User: The target is a competence protein from Budvicia aquatica: MRMLKVFIAYDVNDKIISAKQHQSNSQQSYFCLSCDSPLIWRNNALNEPWFSHELSGAPIEQLRGCTYYDPEVKSNERLAKLRNMAQTLAPVVSTRQWHCSWCGQTHTGVKHCPQCHTDIYCQPIQSDA

The starting design is a 63-residue minibinder: SSSSSSASELLKIALELFDREFAELQKAIEENGGDNSKEARRRYRREFEALANEFQSFLPYDD

Co-folded model of the target and the binder:
């Protein structure tokens, strides 16, 4: 089982903490914003810290539902979903609004930011108007 | 002997984009009145989960 590196967590006081902004304190408890599973603060020789999922600290079902769960395990299902979405969305795409989290721009149409030339920052907007 | 230099470059770009997006989101939380409440955390959890789910193919594995 593989997880992605995590860079944002919350502590026992519900305070949001980044791995880069945290002081080295091995006694502090951290939890994943997505699955609430326990995290361990880690660092490397280049001082590039991250949070690591403590795999023994959470049920497998909880970890498998996490945003940071191994994307390769879901790659075939995701590709099939994208293929179906492309076939279904072609007639509706012109009315859907997207917010790009990178540049802050809003656009209508495809899930693709015209300023950033990527689709990874596009989030759907609730409004149909 | 790294044979994954092009994949390493994409990973660097993805991490810089993610790190920049996270810093802007965290700054927005702090500027929104310094609200570290459970309500603010739940709001940013949903937004961050959506972003991370779109970004997950570029995030490094935790080996």
């Amino acid at each position: 089982m593989r997880m992605l590196k995590v860079f944002i967590a919350y502590d026992v006081n519900d305070k949001i903490i980044s791995a880069k902004q945290h002081q080295s304190n091995s006694q502090q408890s951290y939890f994943c914003l997505s699955c609430d599973s326990p995290l361990i603060w880690r660092n490397n020789a280049l001082n590039e810290p991250w949070f690591s999922h403590e795999l023994s600290g959470a049920p497998i079902e909880q970890l498998r539902g996490c945003t940071y769960y191994d994307p390769e395990v879901k790659s075939n299902e995701r590709l099939a979903k994208l293929r179906n979405m492309a076939q279904t969305l072609a007639p509706v795409v012109s009315t859907r609004q997207w917010h790009c989290s990178w540049c802050g721009q809003t656009h209508t149409g495809v899930k693709h930011c015209p300023q950033c030339h990527t689709d990874i920052y596009c989030q759907p907007i609730q409004s149909d108007a | 002997s790294s044979s994954s230099s092009s994949a390493s470059e994409l990973l660097k770009i993805a991490l810089e984009l993610f790190d920049r997006e996270f810093a802007e989101l965290q700054k927005a939380i702090e500027e929104n009145g310094g609200d570290n409440s459970k309500e603010a955390r739940r709001r940013y959890r949903r937004e961050f989960e959506a972003l991370a789910n779109e970004f997950q193919s570029f995030l490094p594995y935790d080996d």

How does it sit on the target?

Model: It has two helices and a trailing loop, but no reliable placement on the target. Every structure and outcome here is predicted, with no binding measured.

User: Would E21S, Y61W and D62Y together be a gain or a loss for binding?

Model: A predicted loss. They remove negative charges from helix 1 and the tail, and add aromatic bulk to the tail. Neither design docks reliably, so contacts cannot explain the result. The starting design stays.

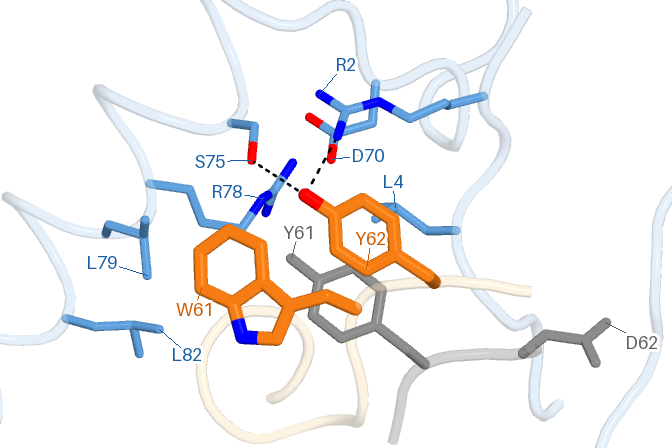
D62Y and Y61W near target R2, L4 and D70, with the old binder laid onto the new pose, old side chains gray, new ones orange and target residues blue. Only one of the repeated predictions is pictured each time, with dashes for its possible hydrogen bonds; some don't hold up in repeat predictions, and the text doesn't count them.

User: Is the L15R variant predicted to be the better binder?

Model: Yes, predicted better. The binder now has a defined pose, with R15 on helix 1 lying against target F7. Arginine can rest along an aromatic ring, but so can leucine, so that contact alone does not explain the gain. L15R is carried forward.

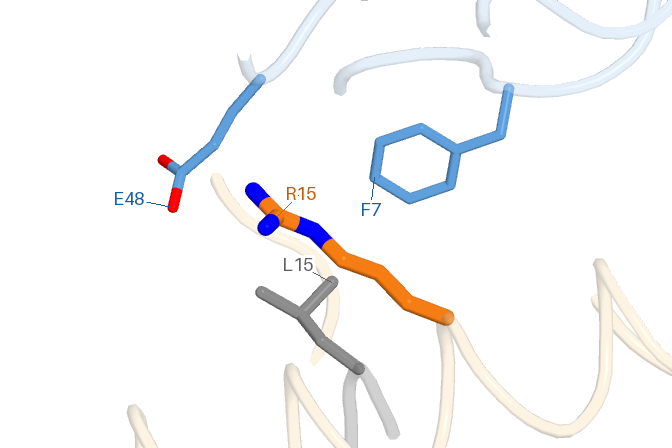
L15R beside target F7 and E48.

User: Suppose I29R is added. What happens to binding?

Model: Predicted binding increases. Neither side chain at this helix 1 position touches the target consistently, so the effect seems indirect. The pose shifts: binder F18 and F48 meet target I8 and I16, respectively, and binder Q26 hydrogen-bonds to target Q21. Binder R41, E49 and A52 each give up a packing contact. This becomes the best design so far.

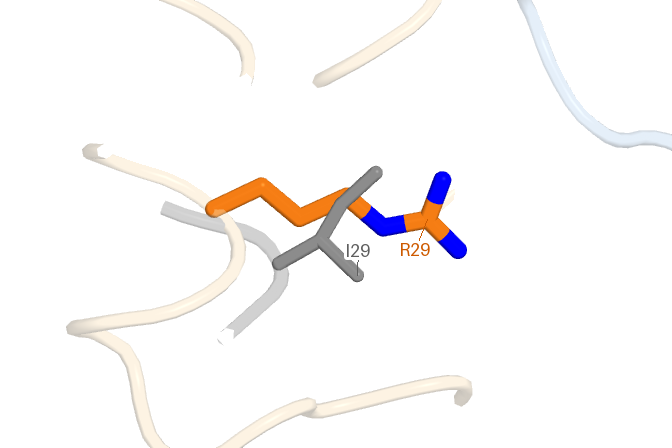
I29R, with no target residue near enough to be drawn.

User: Does E49N weaken binding?

Model: Yes, sharply, in the prediction. On helix 2, E49 rests against target L33. The shorter, neutral asparagine keeps that contact, bonds to the L33 backbone and touches target S34. However, the binder shifts, and its R15 and F18 both leave target F7. That lost packing may outweigh the local gains. E49 stays.

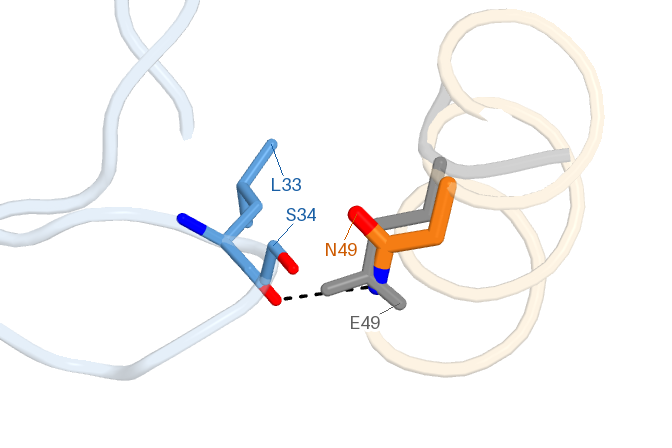
E49N near target L33 and S34, with the old binder laid onto the new pose.

User: Would S37R be a gain or a loss?

Model: A large predicted loss. S37 on helix 2 has no lasting contact, whereas arginine reaches target D14 and hydrogen-bonds to the backbone of target N13. The pose moves, adding a salt bridge from binder R41 to target D36 but separating binder F48 and E49 from target I16 and L33. The new polar contacts may be poor compensation, and the mutation is dropped.

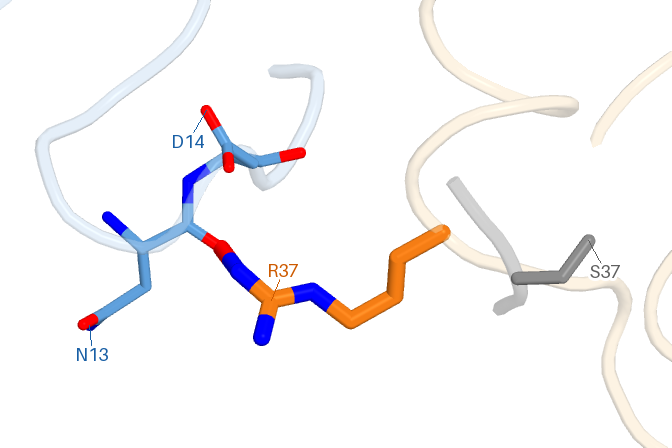
S37R near target N13 and D14, with the old binder laid onto the new pose.

User: Is the variant with R15I, R45V and F48L predicted to bind better?

Model: No, predicted far worse, and it has no dependable pose. Beforehand, binder R15 touches target F7 and K20 and bonds to the target's P49 backbone, while binder F48 covers target I16. Binder R45 bonds to the backbone of target L33 and forms a salt bridge with target D36. Valine can make neither bond, a plausible cost, though the three mutations cannot be separated. None is kept.

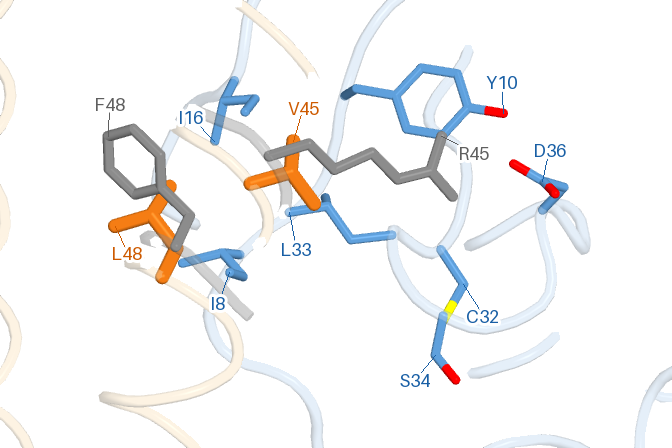
R45V and F48L near target I16, L33 and D36, with the variant laid onto the earlier design's pose.

User: What happens to binding with F22L?

Model: Predicted binding decreases steeply. F22 on helix 1 spans target I8, I16, I17 and S18, a largely nonpolar strand surface. With leucine, the binder no longer settles into a reliable position. In this design, the smaller side chain may cover too little of that surface to anchor it. F22 stays.

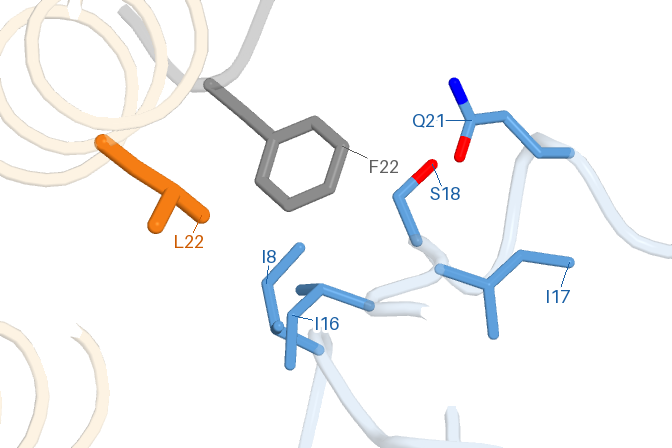
F22L beside target I8, I16, I17 and S18.

User: Do R15L, F22A and E49N together weaken binding?

Model: Yes, they are predicted to. Binder L15 still meets target F7, but A22 only grazes target I8, giving up the ring's broad coverage. Binder N49 bonds to the target's L33 backbone and touches its S34. The pose shifts, bringing binder F48 and A52 against target L33 and Y68. Lost strand packing may contribute to the decline, and the set is discarded.

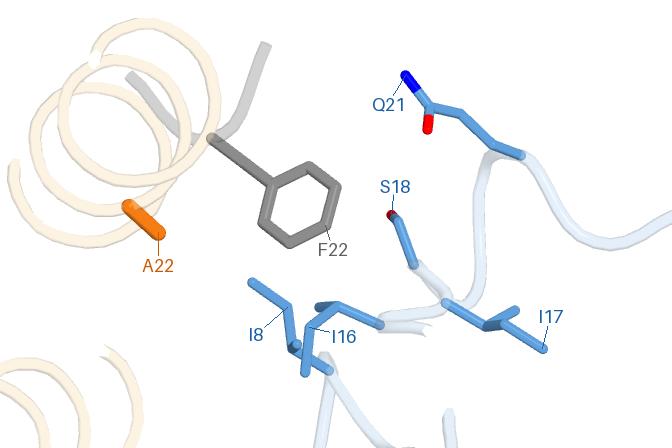
F22A near target I8, I16, I17 and S18.

User: Would F22A alone be a gain or a loss?

Model: A large predicted loss. Of the ring's four target partners, alanine retains only I8, and the binder shifts. As with leucine, reduced coverage is a likely cause. F22A and E49N each fare worse alone than combined with R15L, so these effects do not simply add. The best design so far still carries just L15R and I29R.

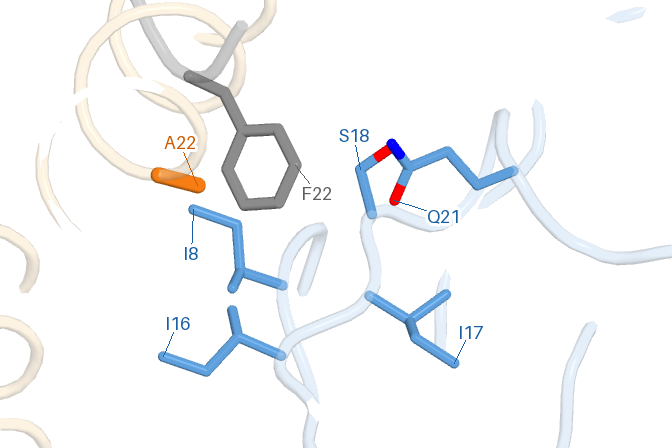
F22A beside target I8, I16, I17, S18 and Q21.

User: Is the variant with F22L, L25Y and R41F predicted to be the better binder?

Model: Yes, predicted far better. Binder L22 holds target I16, I17 and S18, though it loses I8. Nearby on helix 1, where L25 has no stable contact, Y25 lies against target I16 and hydrogen-bonds to its backbone. On helix 2, R41F trades a salt bridge with target D14 for packing against target Y10, D14, I16 and L33. Binder E49 also gains a bond to target S34.

Since F22L alone is harmful, the two new rings probably supply enough coverage around target I16 to accommodate it, although their separate shares are unknown. All three mutations are carried forward.

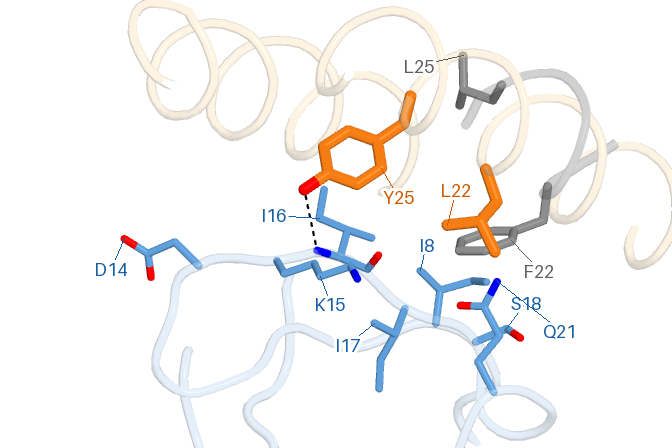
F22L and L25Y near target I8, I16, I17 and S18.

User: If K12R, E49N and L59I are introduced, what happens to binding?

Model: Modelled binding decreases. Binder position 12 makes no regular contact either way. E49N replaces hydrogen bonds to target S34 and T67 with bonds to the backbone of target L33 and S34. In the tail, L59I keeps target L4 but loses target Y68. E49N is a suspect given its earlier result, but it is not isolated here. None is kept.

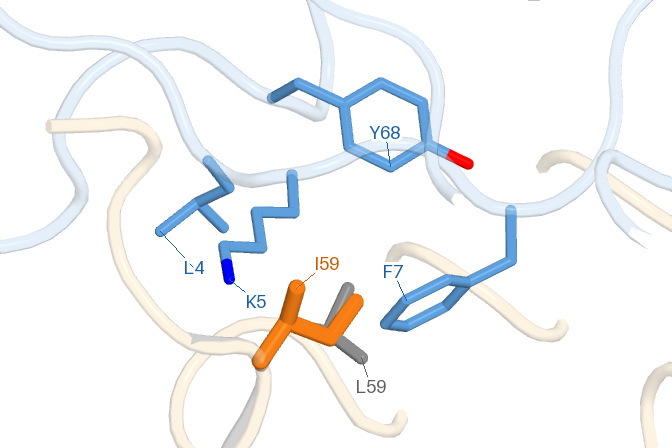
L59I near target L4, K5, F7 and Y68.

User: Does L59I alone weaken binding?

Model: No, predicted binding looks unaffected. Leucine touches target L4 and Y68, while isoleucine, equally hydrophobic but differently branched, touches target L4, K5 and F7. The exchange appears even, which suggests that the preceding loss involves the other mutations. L59 stays.

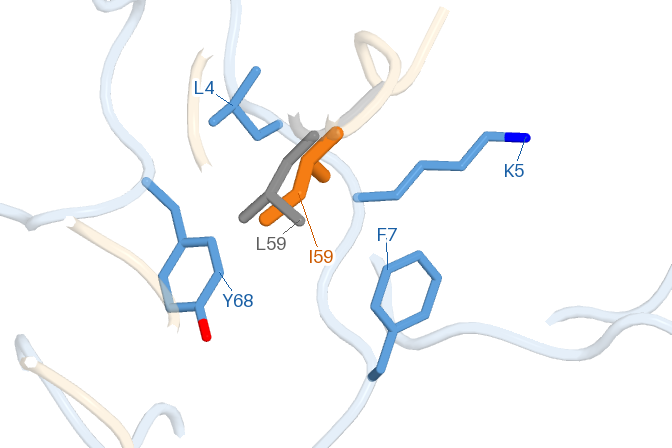
L59I beside target L4, K5, F7 and Y68.

User: Would S6L, R15L and A50E be a gain or a loss?

Model: A predicted gain. Binder positions 6 and 50 have no consistent target contact before or after. Restoring leucine at 15 preserves packing against target F7 and removes a positive charge near target K20. Relief of that repulsion is plausible, but the other mutations may contribute. Arginine helps in the starting design, so the preference here may depend on the surrounding sequence. This is now the best design so far.

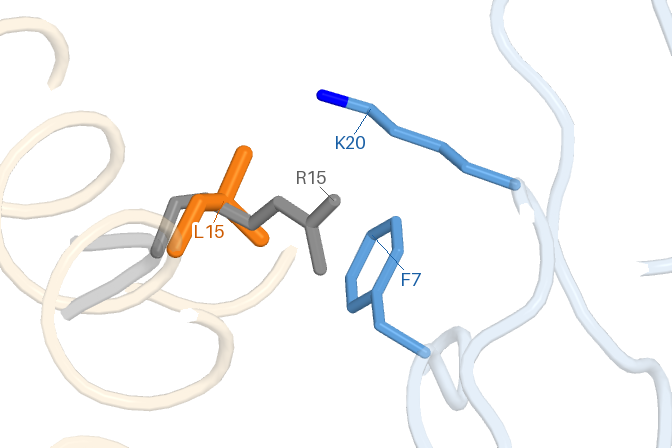
R15L beside target F7 and K20.

User: Is the N53R variant predicted to bind better?

Model: No, predicted comparable. Both side chains on helix 2 rest against target T67, so the added length and charge find no new partner. Binder Q56 gains a hydrogen bond to the T67 backbone without evident benefit. N53 stays.

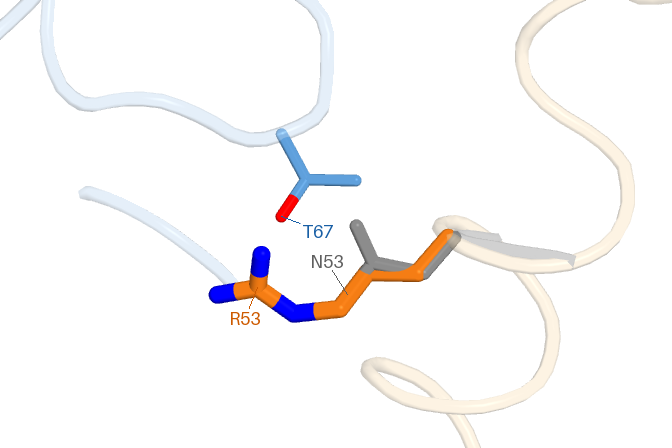
N53R beside target T67.

User: What happens to binding with R29Q, R45Y and P60W?

Model: Predicted binding falls greatly, and the placement becomes uncertain. Beforehand, binder R29 touches target K15, and R45 bonds to target L33 and D36. Binder P60 fits against target K5 and F7, pairing backbone to backbone with K5. Tyrosine cannot preserve the salt bridge with D36, and tryptophan lacks proline's backbone rigidity. Either could matter, but no single cause is established. The set is dropped.

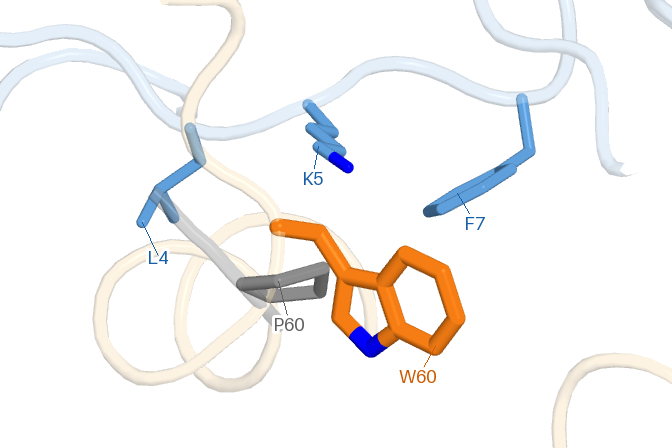
P60W near target L4, K5 and F7, with the variant laid onto the earlier design's pose.

User: Do E21L, N32A and L59I weaken binding?

Model: No, computed binding is about the same. Positions 21 and 32 on helix 1 have no lasting target contact in either form. Binder I59 keeps target L4 and loses target Y68, while binder Q56 gains target P71 and P60 leaves target F7. Isoleucine again seems tolerated, but the best design so far is unchanged.

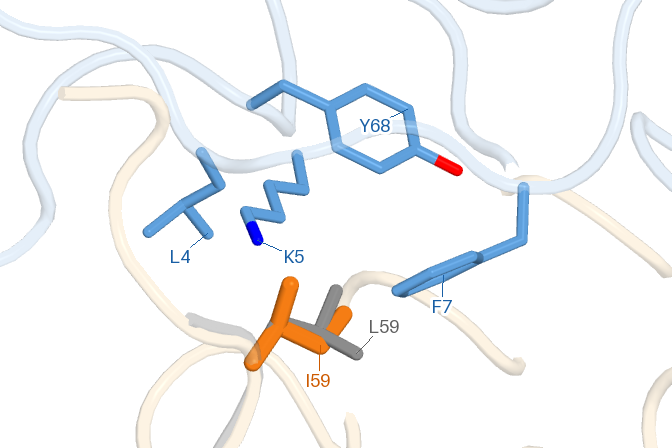
L59I with target L4, K5, F7 and Y68.

User: Would R45W, N53T and Y61D be a gain or a loss?

Model: A large predicted loss, with a different pose. Binder W45 touches target I8 in place of arginine's bonds to target L33 and D36. Binder T53 keeps target T67 and adds L4 and Y68. Binder Y61 lies against target R2, L4, D70 and P71 and hydrogen-bonds to D70, whereas aspartate retains only R2, forming a salt bridge. Removing two well-connected side chains probably costs more than these contacts return. None is kept.

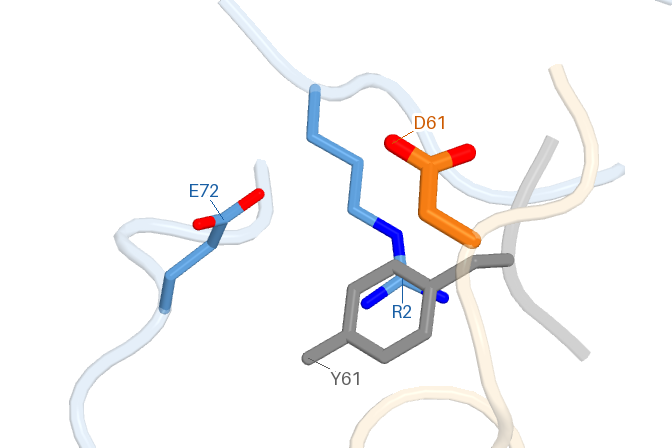
Y61D near target R2 and E72, with the old binder laid onto the new pose.

User: Which design is best overall?

Model: The one carrying S6L, F22L, L25Y, I29R, R41F and A50E, with position 15 back to leucine. It has a confidently modelled interface and is predicted to bind far better than the start.

Its sequence is: SSSSSLASELLKIALELFDRELAEYQKAREENGGDNSKEAFRRYRREFEELANEFQSFLPYDD

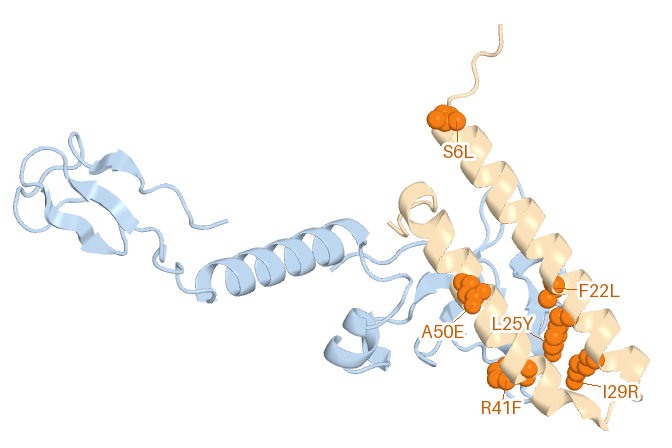
The whole final complex, with the target pale blue, the binder pale orange and side chains that differ from the start as orange spheres.

User: What does this target want from a binder?

Model: The predictions favor broad nonpolar and aromatic coverage of target I8, I16, I17 and L33, supplied by binder F18, L22, Y25, F41 and F48, with Y25 also bonding to the I16 backbone. In this setting, uncharged L15 suits target F7 beside the positive K20.

On helix 2, they favor long polar side chains: R45 for target D36 and the L33 backbone, and E49 for target S34 and T67. In the tail, leucine or isoleucine at 59 covers target L4, P60 and D62 pair with the target backbone at K5 and M3, Y61 reaches target D70, and D63 forms a salt bridge with target R2.

They disfavor shrinking binder position 22 without added packing nearby, asparagine at 49 and arginine at 37. Every variant replacing binder R45, P60 or Y61 also fares worse, though always alongside other mutations. An extra hydrogen bond is no assurance of better predicted binding, especially when the binder shifts and loses packing elsewhere.